Client: My target is an AsnC family protein from Boseongicola, possibly just one domain of it: MKCVFVQIRCRPGKTYDVAREIYLREIVSELYSTSGDYDLMAKIYVPDEEDIGVYINDGLLDIPNIDRSLTTLTFKAIHSEGA

My starting design is a 94-residue minibinder: SERILRIRVVLVGRDRAGREVVSDRVRELPYDPDERLHHQAKPIVVDGDLIPFTATFDARTGTVTVTPVSPFNAALLRRHPGVRVKSASAEIEN

In silico complex, binder last:
């Protein structure tokens, strides 16, 4: 599976409506409210056989009240050595 | 070569008609042995109210902890006192 992060800009006053729809789709590993130019950060695992753009568009970005999104691909997780 | 983590959380609640509501879903995550914590969002819907939980697998202890998600939690859980975690488990496929 591939790990991607999607930043989501919601229409004013609609962030929790969008977050509820995201949870209903059961597509996210983690979802956070964020500060700055975006309102939500979603961590999503995409199956290796899926096109990332199609998977995110069909699973997430047709939700009403999303103004913008930015999908960030990841390569390798960097861990703190906790032992 | 990819190892798979399967986290099963069974959430239960009761609707206003007294009927049991169950969320019993398994989702696969990539297991990373260098990552201590693995998270999965787990919602239950009762009477149109979505109540989100996070399941956290701790690779050091082999346990799953299930917690409500903070922005949604206190008032929603007070409206739905029967919502609880029935079971939580994880399995790693080699």
């Amino acid at each position: 599976m591939k790990c991607v992060f999607v930043q989501i800009r919601c229409r004013p006053g609609k962030t929790y409506d969008v977050a509820r729809e995201i949870y209903l789709r059961e597509i996210v590993s983690e979802l956070y409210s964020t500060s700055g130019d975006y309102d939500l950060m979603a961590k999503i695992y995409v199956p290796d056989e899926e096109d990332i753009g199609v998977y995110i568009n069909d699973g997430l970005l047709d939700i009403p009240n999303i103004d913008r999104s930015l999908t960030t691909l990841t390569f390798k997780a960097i861990h703190s050595e906790g032992a | 070569s990819e190892r798979i983590l399967r986290i099963r959380v069974v959430l239960v609640g009761r609707d206003r008609a007294g009927r049991e509501v169950v969320s019993d879903r398994v989702r696969e995550l990539p297991y990373d042995p260098d990552e201590r914590l693995h998270h999965q969002a787990k919602p239950i819907v009762v009477d149109g109210d979505l109540i989100p939980f996070t399941a956290t697998f701790d690779a050091r202890t082999g346990t799953v902890t299930v917690t409500p998600v903070s922005p949604f939690n206190a008032a929603l859980l007070r409206r739905h006192p029967g919502v609880r975690v029935k079971s939580a488990s994880a399995e790693i496929e080699n």

What is the site like?

Consultant: It spans the target's helical Arg20, Tyr23 and Leu24, strand residues Ser29, Glu30, Tyr32 and Tyr45, and loop residues including Met1, Glu26, Val28, Asp48 and His79. Every structure and outcome here is a computational prediction, with no assay behind it. Your design, which has no reliably modelled placement on the target, is the initial baseline.

Client: Would phenylalanine in place of the binder's Pro43 compromise its hold on the target?

Consultant: Unlikely; the predicted hold tightens greatly. The binder now settles into a defined position, with Phe43 on its third strand lying against the target's Tyr23, Leu24 and Glu26. The ring plausibly covers this largely hydrophobic patch, and removing proline restores a backbone NH that may help the strand. This mutant becomes the baseline.

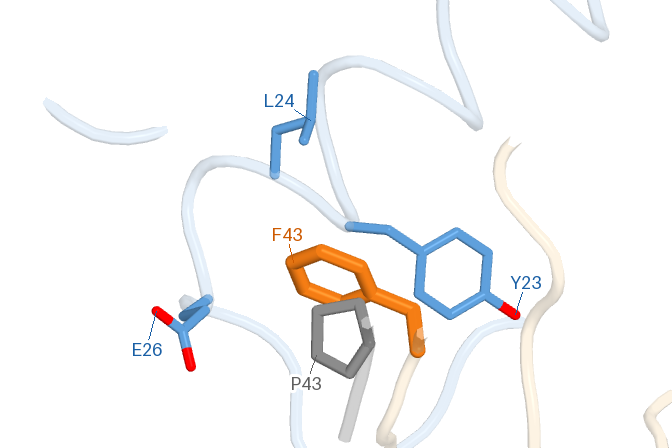
Phenylalanine in place of Pro43 near the target's Tyr23, Leu24 and Glu26, with the old side chain gray, the new one orange and target residues blue. The close-ups each come from a single predicted structure, whose polar contacts are dashed; the text counts only contacts that most of the models share.

Client: Is phenylalanine in place of Asp34, together with aspartate in place of Pro52, harmful or helpful to the complex?

Consultant: Very harmful, by prediction, so neither stays. Loop position 34 touches the target's His79 with either side chain. On the fourth strand, Asp52 still meets the target's Tyr23 and adds a hydrogen bond to it. Burying a charge beside that ring could cost more than the bond repays, but either substitution might be responsible.

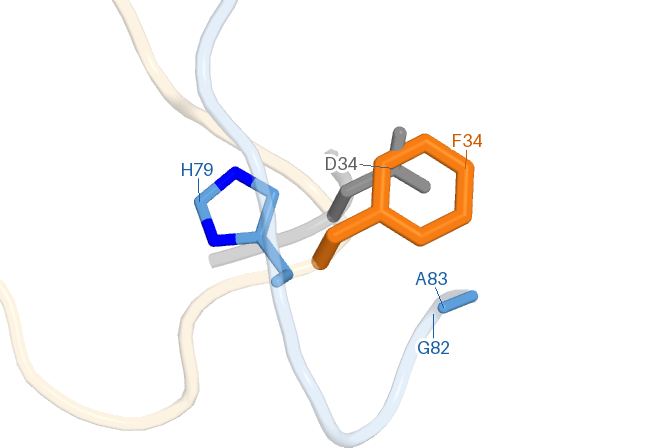
Phenylalanine in place of Asp34, with the target's His79, Gly82 and Ala83.

Client: Is phenylalanine in place of Ala41 likely to hurt the interaction?

Consultant: Yes, it likely hurts it badly, and the baseline stands. Ala41, on the third strand, rests against the target's Tyr23 and forms a backbone-to-backbone hydrogen bond with its Ser29. Phenylalanine keeps these and extends to the target's Glu30 and Leu31. Despite the extra contact, I suspect the ring crowds a spot where the backbones must lie close.

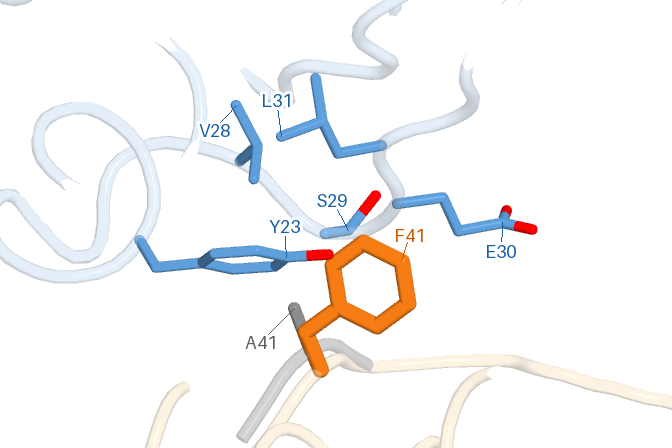
Phenylalanine in place of Ala41, with the target's Tyr23 and Val28 through Leu31.

Client: Does arginine in place of His39 do anything to binding?

Consultant: Not really; it is predicted to be neutral and is not adopted. Either residue at this third-strand position lies against the target's Glu30, with a backbone hydrogen bond involving its Ser29. Arginine could in principle pair with that glutamate, but no salt bridge appears.

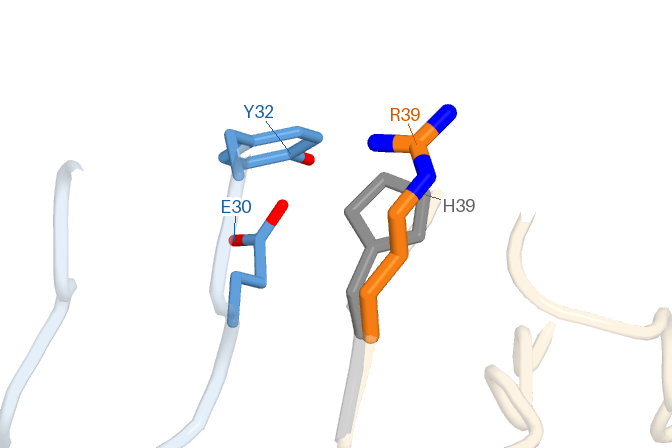
Arginine in place of His39, with the target's Glu30 and Tyr32.

Client: With serine in place of Ala41, how well does the binder bind?

Consultant: About as well as before, computationally, so alanine stays. Serine preserves the contact with the target's Tyr23 and the backbone bond with its Ser29, and adds a hydrogen bond to the Ser29 backbone. It seems small enough to fit, though its new bond may merely replace one to water.

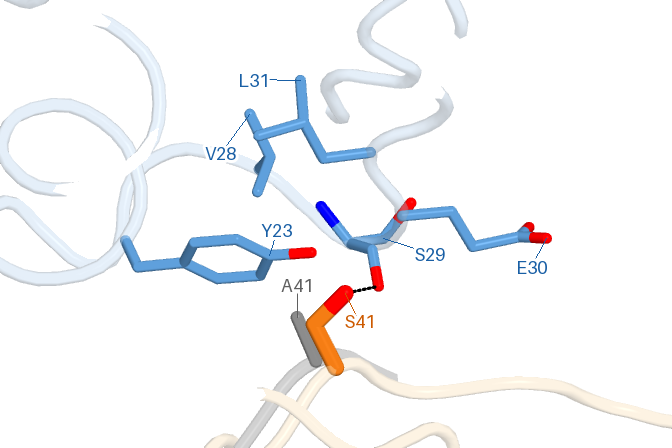
Serine in place of Ala41, with the target's Tyr23 and Val28 through Leu31.

Client: How does binding shift, if at all, with aspartate in place of Glu2 and isoleucine in place of Arg25?

Consultant: Predicted binding shifts sharply downward, and both are dropped. Loop residue Glu2 hydrogen-bonds to the backbone of the target's Met1, though it sits near the like-charged Asp48; the shorter aspartate makes no lasting contact. On the second strand, isoleucine touches the target's Glu26 but cannot reproduce Arg25's salt bridge. The binder's Arg27 also loses its bond to the target's Val28 backbone. These losses may add up, but I cannot apportion them.

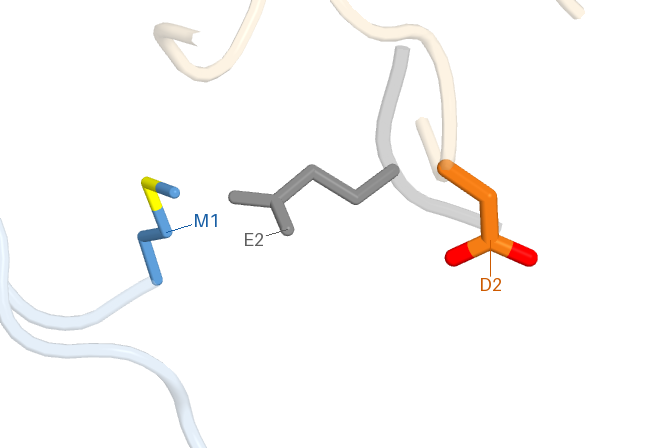
Aspartate in place of Glu2, with the target's Met1.

Client: Would alanine in place of Gly13, with proline in place of Phe43, compromise the hold?

Consultant: Yes, the modelled hold suffers severely, so the baseline is unchanged. The binder no longer has a dependable placement. Gly13, on the first strand, has no persistent target contact, whereas Phe43 covers the target's Tyr23, Leu24 and Glu26. The starting design also has Pro43 and is equally unsettled, which points to that reversal, although Ala13's own effect is unknown.

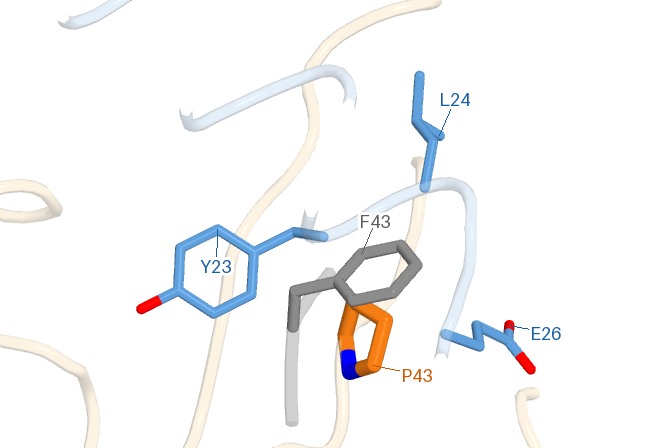
Proline in place of Phe43, with the target's Tyr23, Leu24 and Glu26.

Client: Is isoleucine in place of Leu76 harmful or helpful?

Consultant: Neither; the prediction is roughly neutral, and leucine remains. In the binder's helix, Leu76 only grazes the target's Tyr16, while isoleucine rests against it more fully. This contact seems too peripheral for a reshaped hydrophobic side chain to matter.

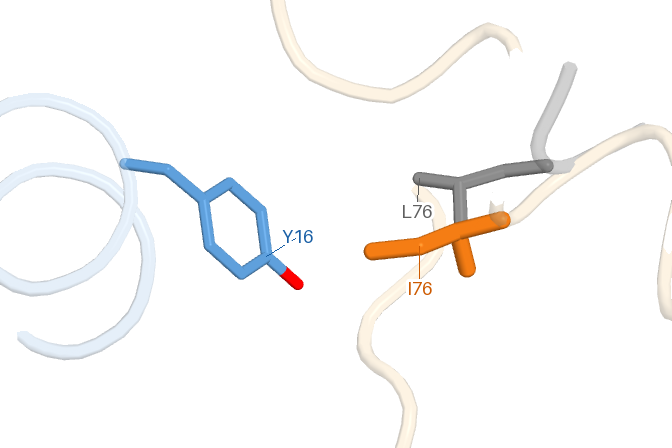
Isoleucine in place of Leu76, with the target's Tyr16.

Client: Is lysine in place of Ser23, plus arginine in place of His39, likely to hurt the interaction?

Consultant: No, the pair is expected to help, and both enter the baseline. Ser23, on the second strand, makes no stable contact, but the longer, positive lysine forms a salt bridge with the target's Glu26. The binder's Arg25 also lies against that glutamate, while Arg39 keeps histidine's contacts. Since Arg39 alone is neutral, I infer that lysine supplies the gain, possibly with its help.

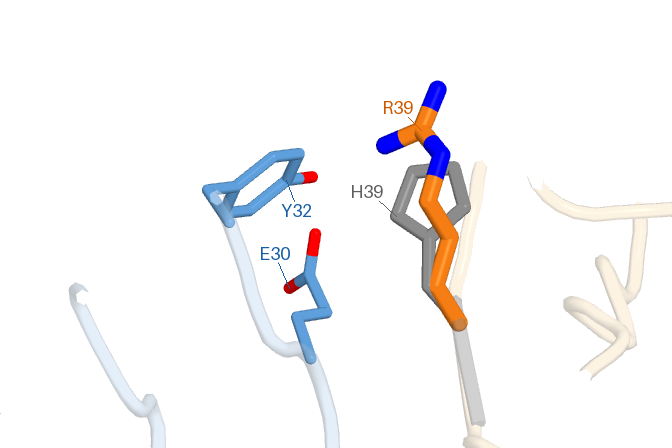
Arginine in place of His39, with the target's Glu30 and Tyr32.

Client: Does methionine in place of Leu29 affect binding at all?

Consultant: Not really; it is computed to be neutral, so we keep leucine. Both sit against the target's Tyr45 from the second strand. They are hydrophobic and similar in size, so they probably cover the ring comparably.

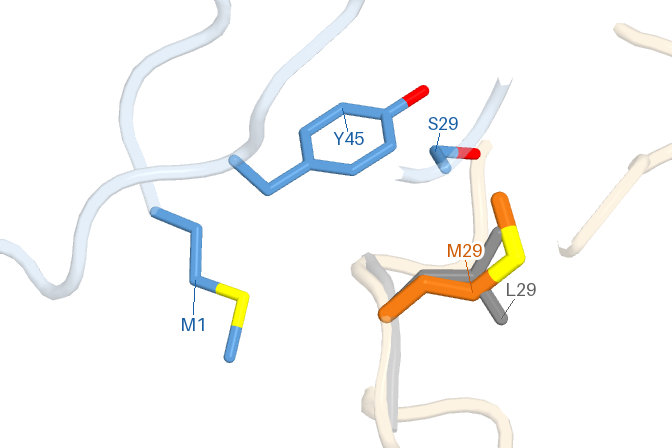
Methionine in place of Leu29, with the target's Met1, Ser29 and Tyr45.

Client: With leucine in place of Phe72, how well does it bind?

Consultant: Predicted binding is about as good as before, and the baseline holds. Loop residue Phe72 leans on the target's Tyr16, and leucine gives up that contact. The lack of a penalty again suggests that Tyr16 contributes little.

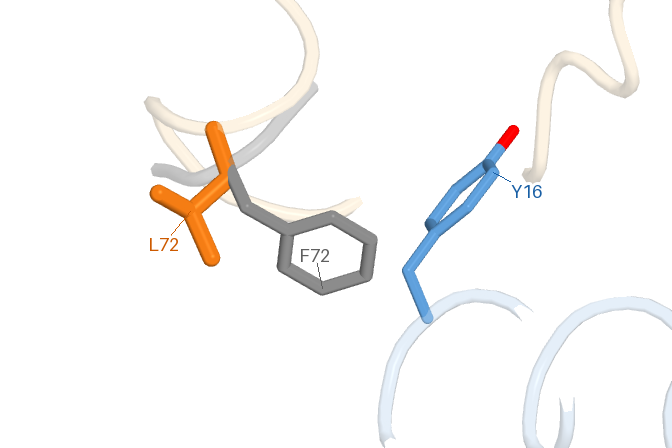
Leucine in place of Phe72, with the target's Tyr16.

Client: How does binding shift, if at all, with aspartate in place of Pro33?

Consultant: It doesn't shift appreciably in the prediction, so proline stays. Neither residue at this loop position engages the target consistently. The backbone hydrogen bond between the binder's Arg39 and the target's Ser29 disappears, apparently at little cost.

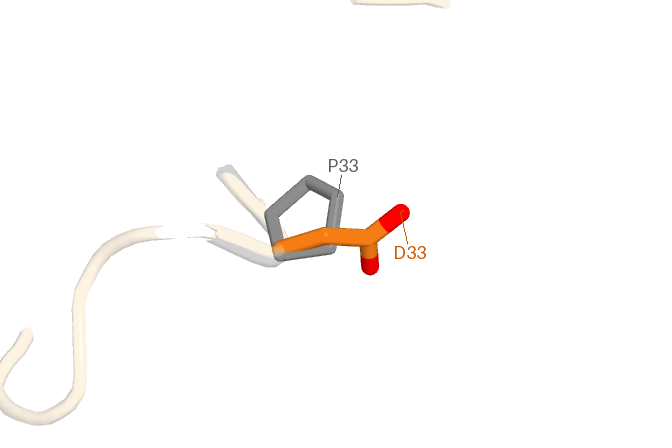
Aspartate in place of Pro33, with no target residue close enough to be drawn.

Client: Would tyrosine in place of Ala41 compromise the hold?

Consultant: Yes, it is predicted to loosen it greatly, and we keep alanine. In this baseline, Ala41 nestles against the target's Tyr23 and Val28. Tyrosine retains the Tyr23 contact and the backbone bond with the target's Ser29, but loses Val28. With serine tolerated and phenylalanine also costly, bulk is the likeliest problem.

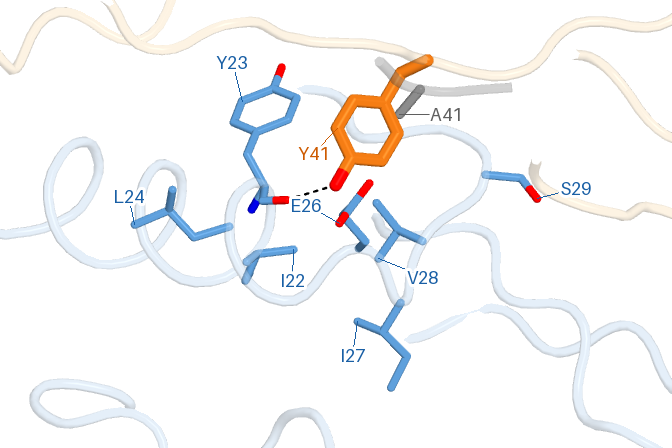
Tyrosine in place of Ala41, with the target's Ile22 through Leu24 and Glu26 through Ser29.

Client: Is serine in place of Asp34 harmful or helpful?

Consultant: Neither; the modelled complex is about as favorable, and aspartate remains. Serine keeps the loop against the target's His79 and gains a hydrogen bond to it, while the binder's Asp32 loses one. That looks like an even trade.

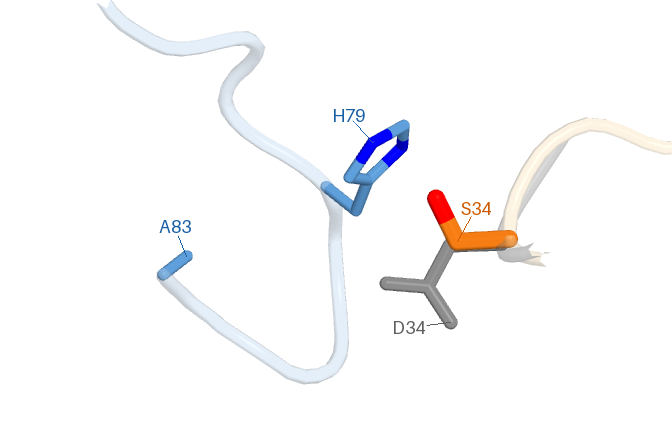
Serine in place of Asp34, with the target's His79 and Ala83.

Client: Is phenylalanine in place of Lys42 likely to hurt the interaction?

Consultant: No, it should help, by prediction, and this mutant becomes the baseline. Lys42 only brushes the target's Tyr23, and Phe42 makes no sustained target contact, so direct packing does not explain the gain. Nearby, the binder's Gln40 now bonds to the target's Val28 backbone and touches its Ser29, while the binder's Arg27 and Arg39 lose their bonds to Val28 and Ser29, respectively. Phenylalanine suits strands and may steady or reposition this one.

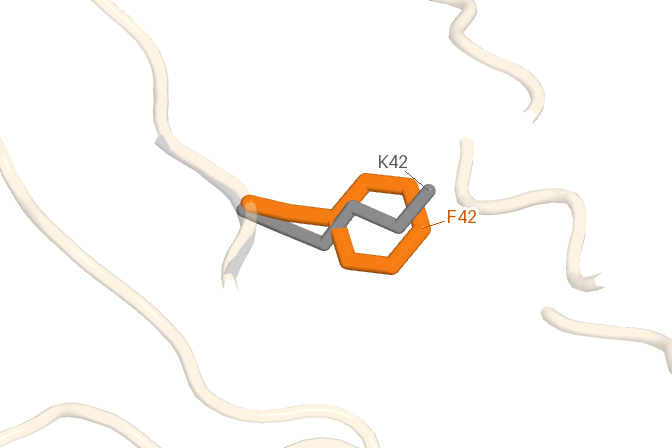
Phenylalanine in place of Lys42, with no target residue close enough to be drawn.

Client: Does phenylalanine in place of Ala41, with serine in place of Asn73, do anything to binding?

Consultant: Yes, it weakens predicted binding greatly, so neither is kept. Loop position 73 has no regular target contact either way. Phe41 retains alanine's contacts and spreads along the target's Ser29 through Tyr32. Its earlier cost alone makes crowding the likely explanation.

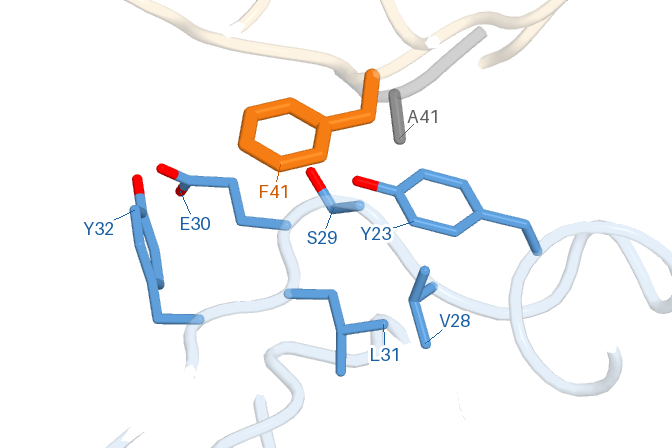
Phenylalanine in place of Ala41, with the target's Tyr23 and Val28 through Tyr32.

Client: With arginine in place of Glu28, how well does it bind?

Consultant: The expected strength is about the same, and glutamate stays. Either side chain at this second-strand position only skims the target's Met1, which may be why even reversing the charge matters so little.

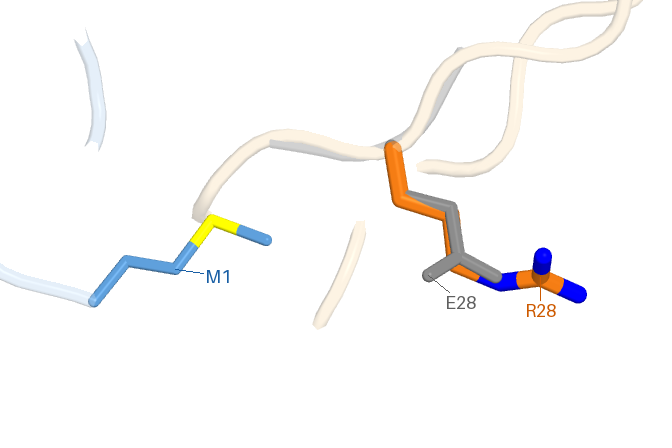
Arginine in place of Glu28, with the target's Met1.

Client: How does binding shift, if at all, with phenylalanine in place of Ala41 and valine in place of Pro52?

Consultant: It shifts far downward in the prediction, and both are set aside. Valine lies against the target's Tyr23 as proline does. Phe41 keeps the backbone bond and adds packing against the target's Val28 and Ser29. The result fits the other mutants with a ring at 41, leaving valine's own effect unresolved.

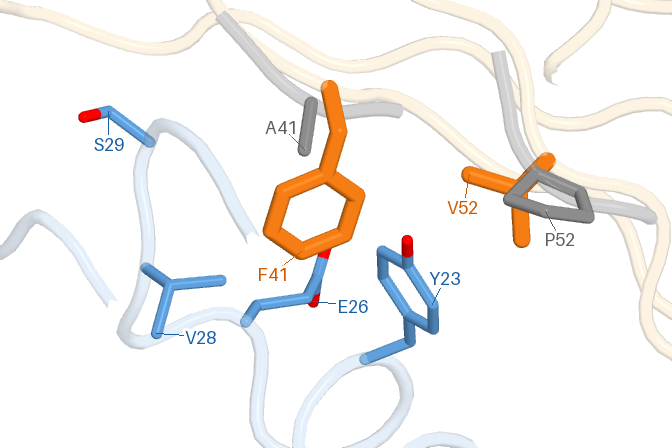
Phenylalanine in place of Ala41 and valine in place of Pro52, with the target's Tyr23, Glu26, Val28 and Ser29.

Client: Which design is best overall?

Consultant: The one carrying Lys23, Arg39, Phe42 and Phe43, which has a confidently modelled interface and far better predicted binding than the start: SERILRIRVVLVGRDRAGREVVKDRVRELPYDPDERLHRQAFFIVVDGDLIPFTATFDARTGTVTVTPVSPFNAALLRRHPGVRVKSASAEIEN

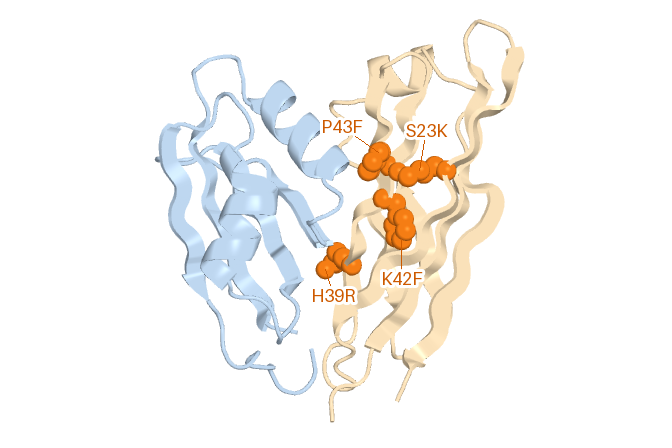
The whole final complex, with the target pale blue, the binder pale orange and side chains that differ from the start as orange spheres.

Client: What does this target want from a binder?

Consultant: The predictions favor hydrophobic cover for the target's Tyr23 and Leu24, above all from the binder's Phe43, alongside Leu50 and Pro52. They favor a small residue, alanine or serine, at binder position 41, where the backbone pairs with the target's Ser29, and phenylalanine at 42, apparently for indirect support. The target's Glu26 suits long, positive side chains such as the binder's Lys23 and Arg25. Around the edges, leucine or methionine at 29 serves the target's Tyr45, and a polar loop meets its His79.

The predictions disfavor proline at binder position 43 and aromatic rings at 41. More tentatively, since these substitutions come only in pairs, avoid shortening Glu2, removing Arg25's charge, or placing aspartate at 52 or phenylalanine at 34. Extra contact alone does not imply better predicted binding; the side chain also needs room to fit.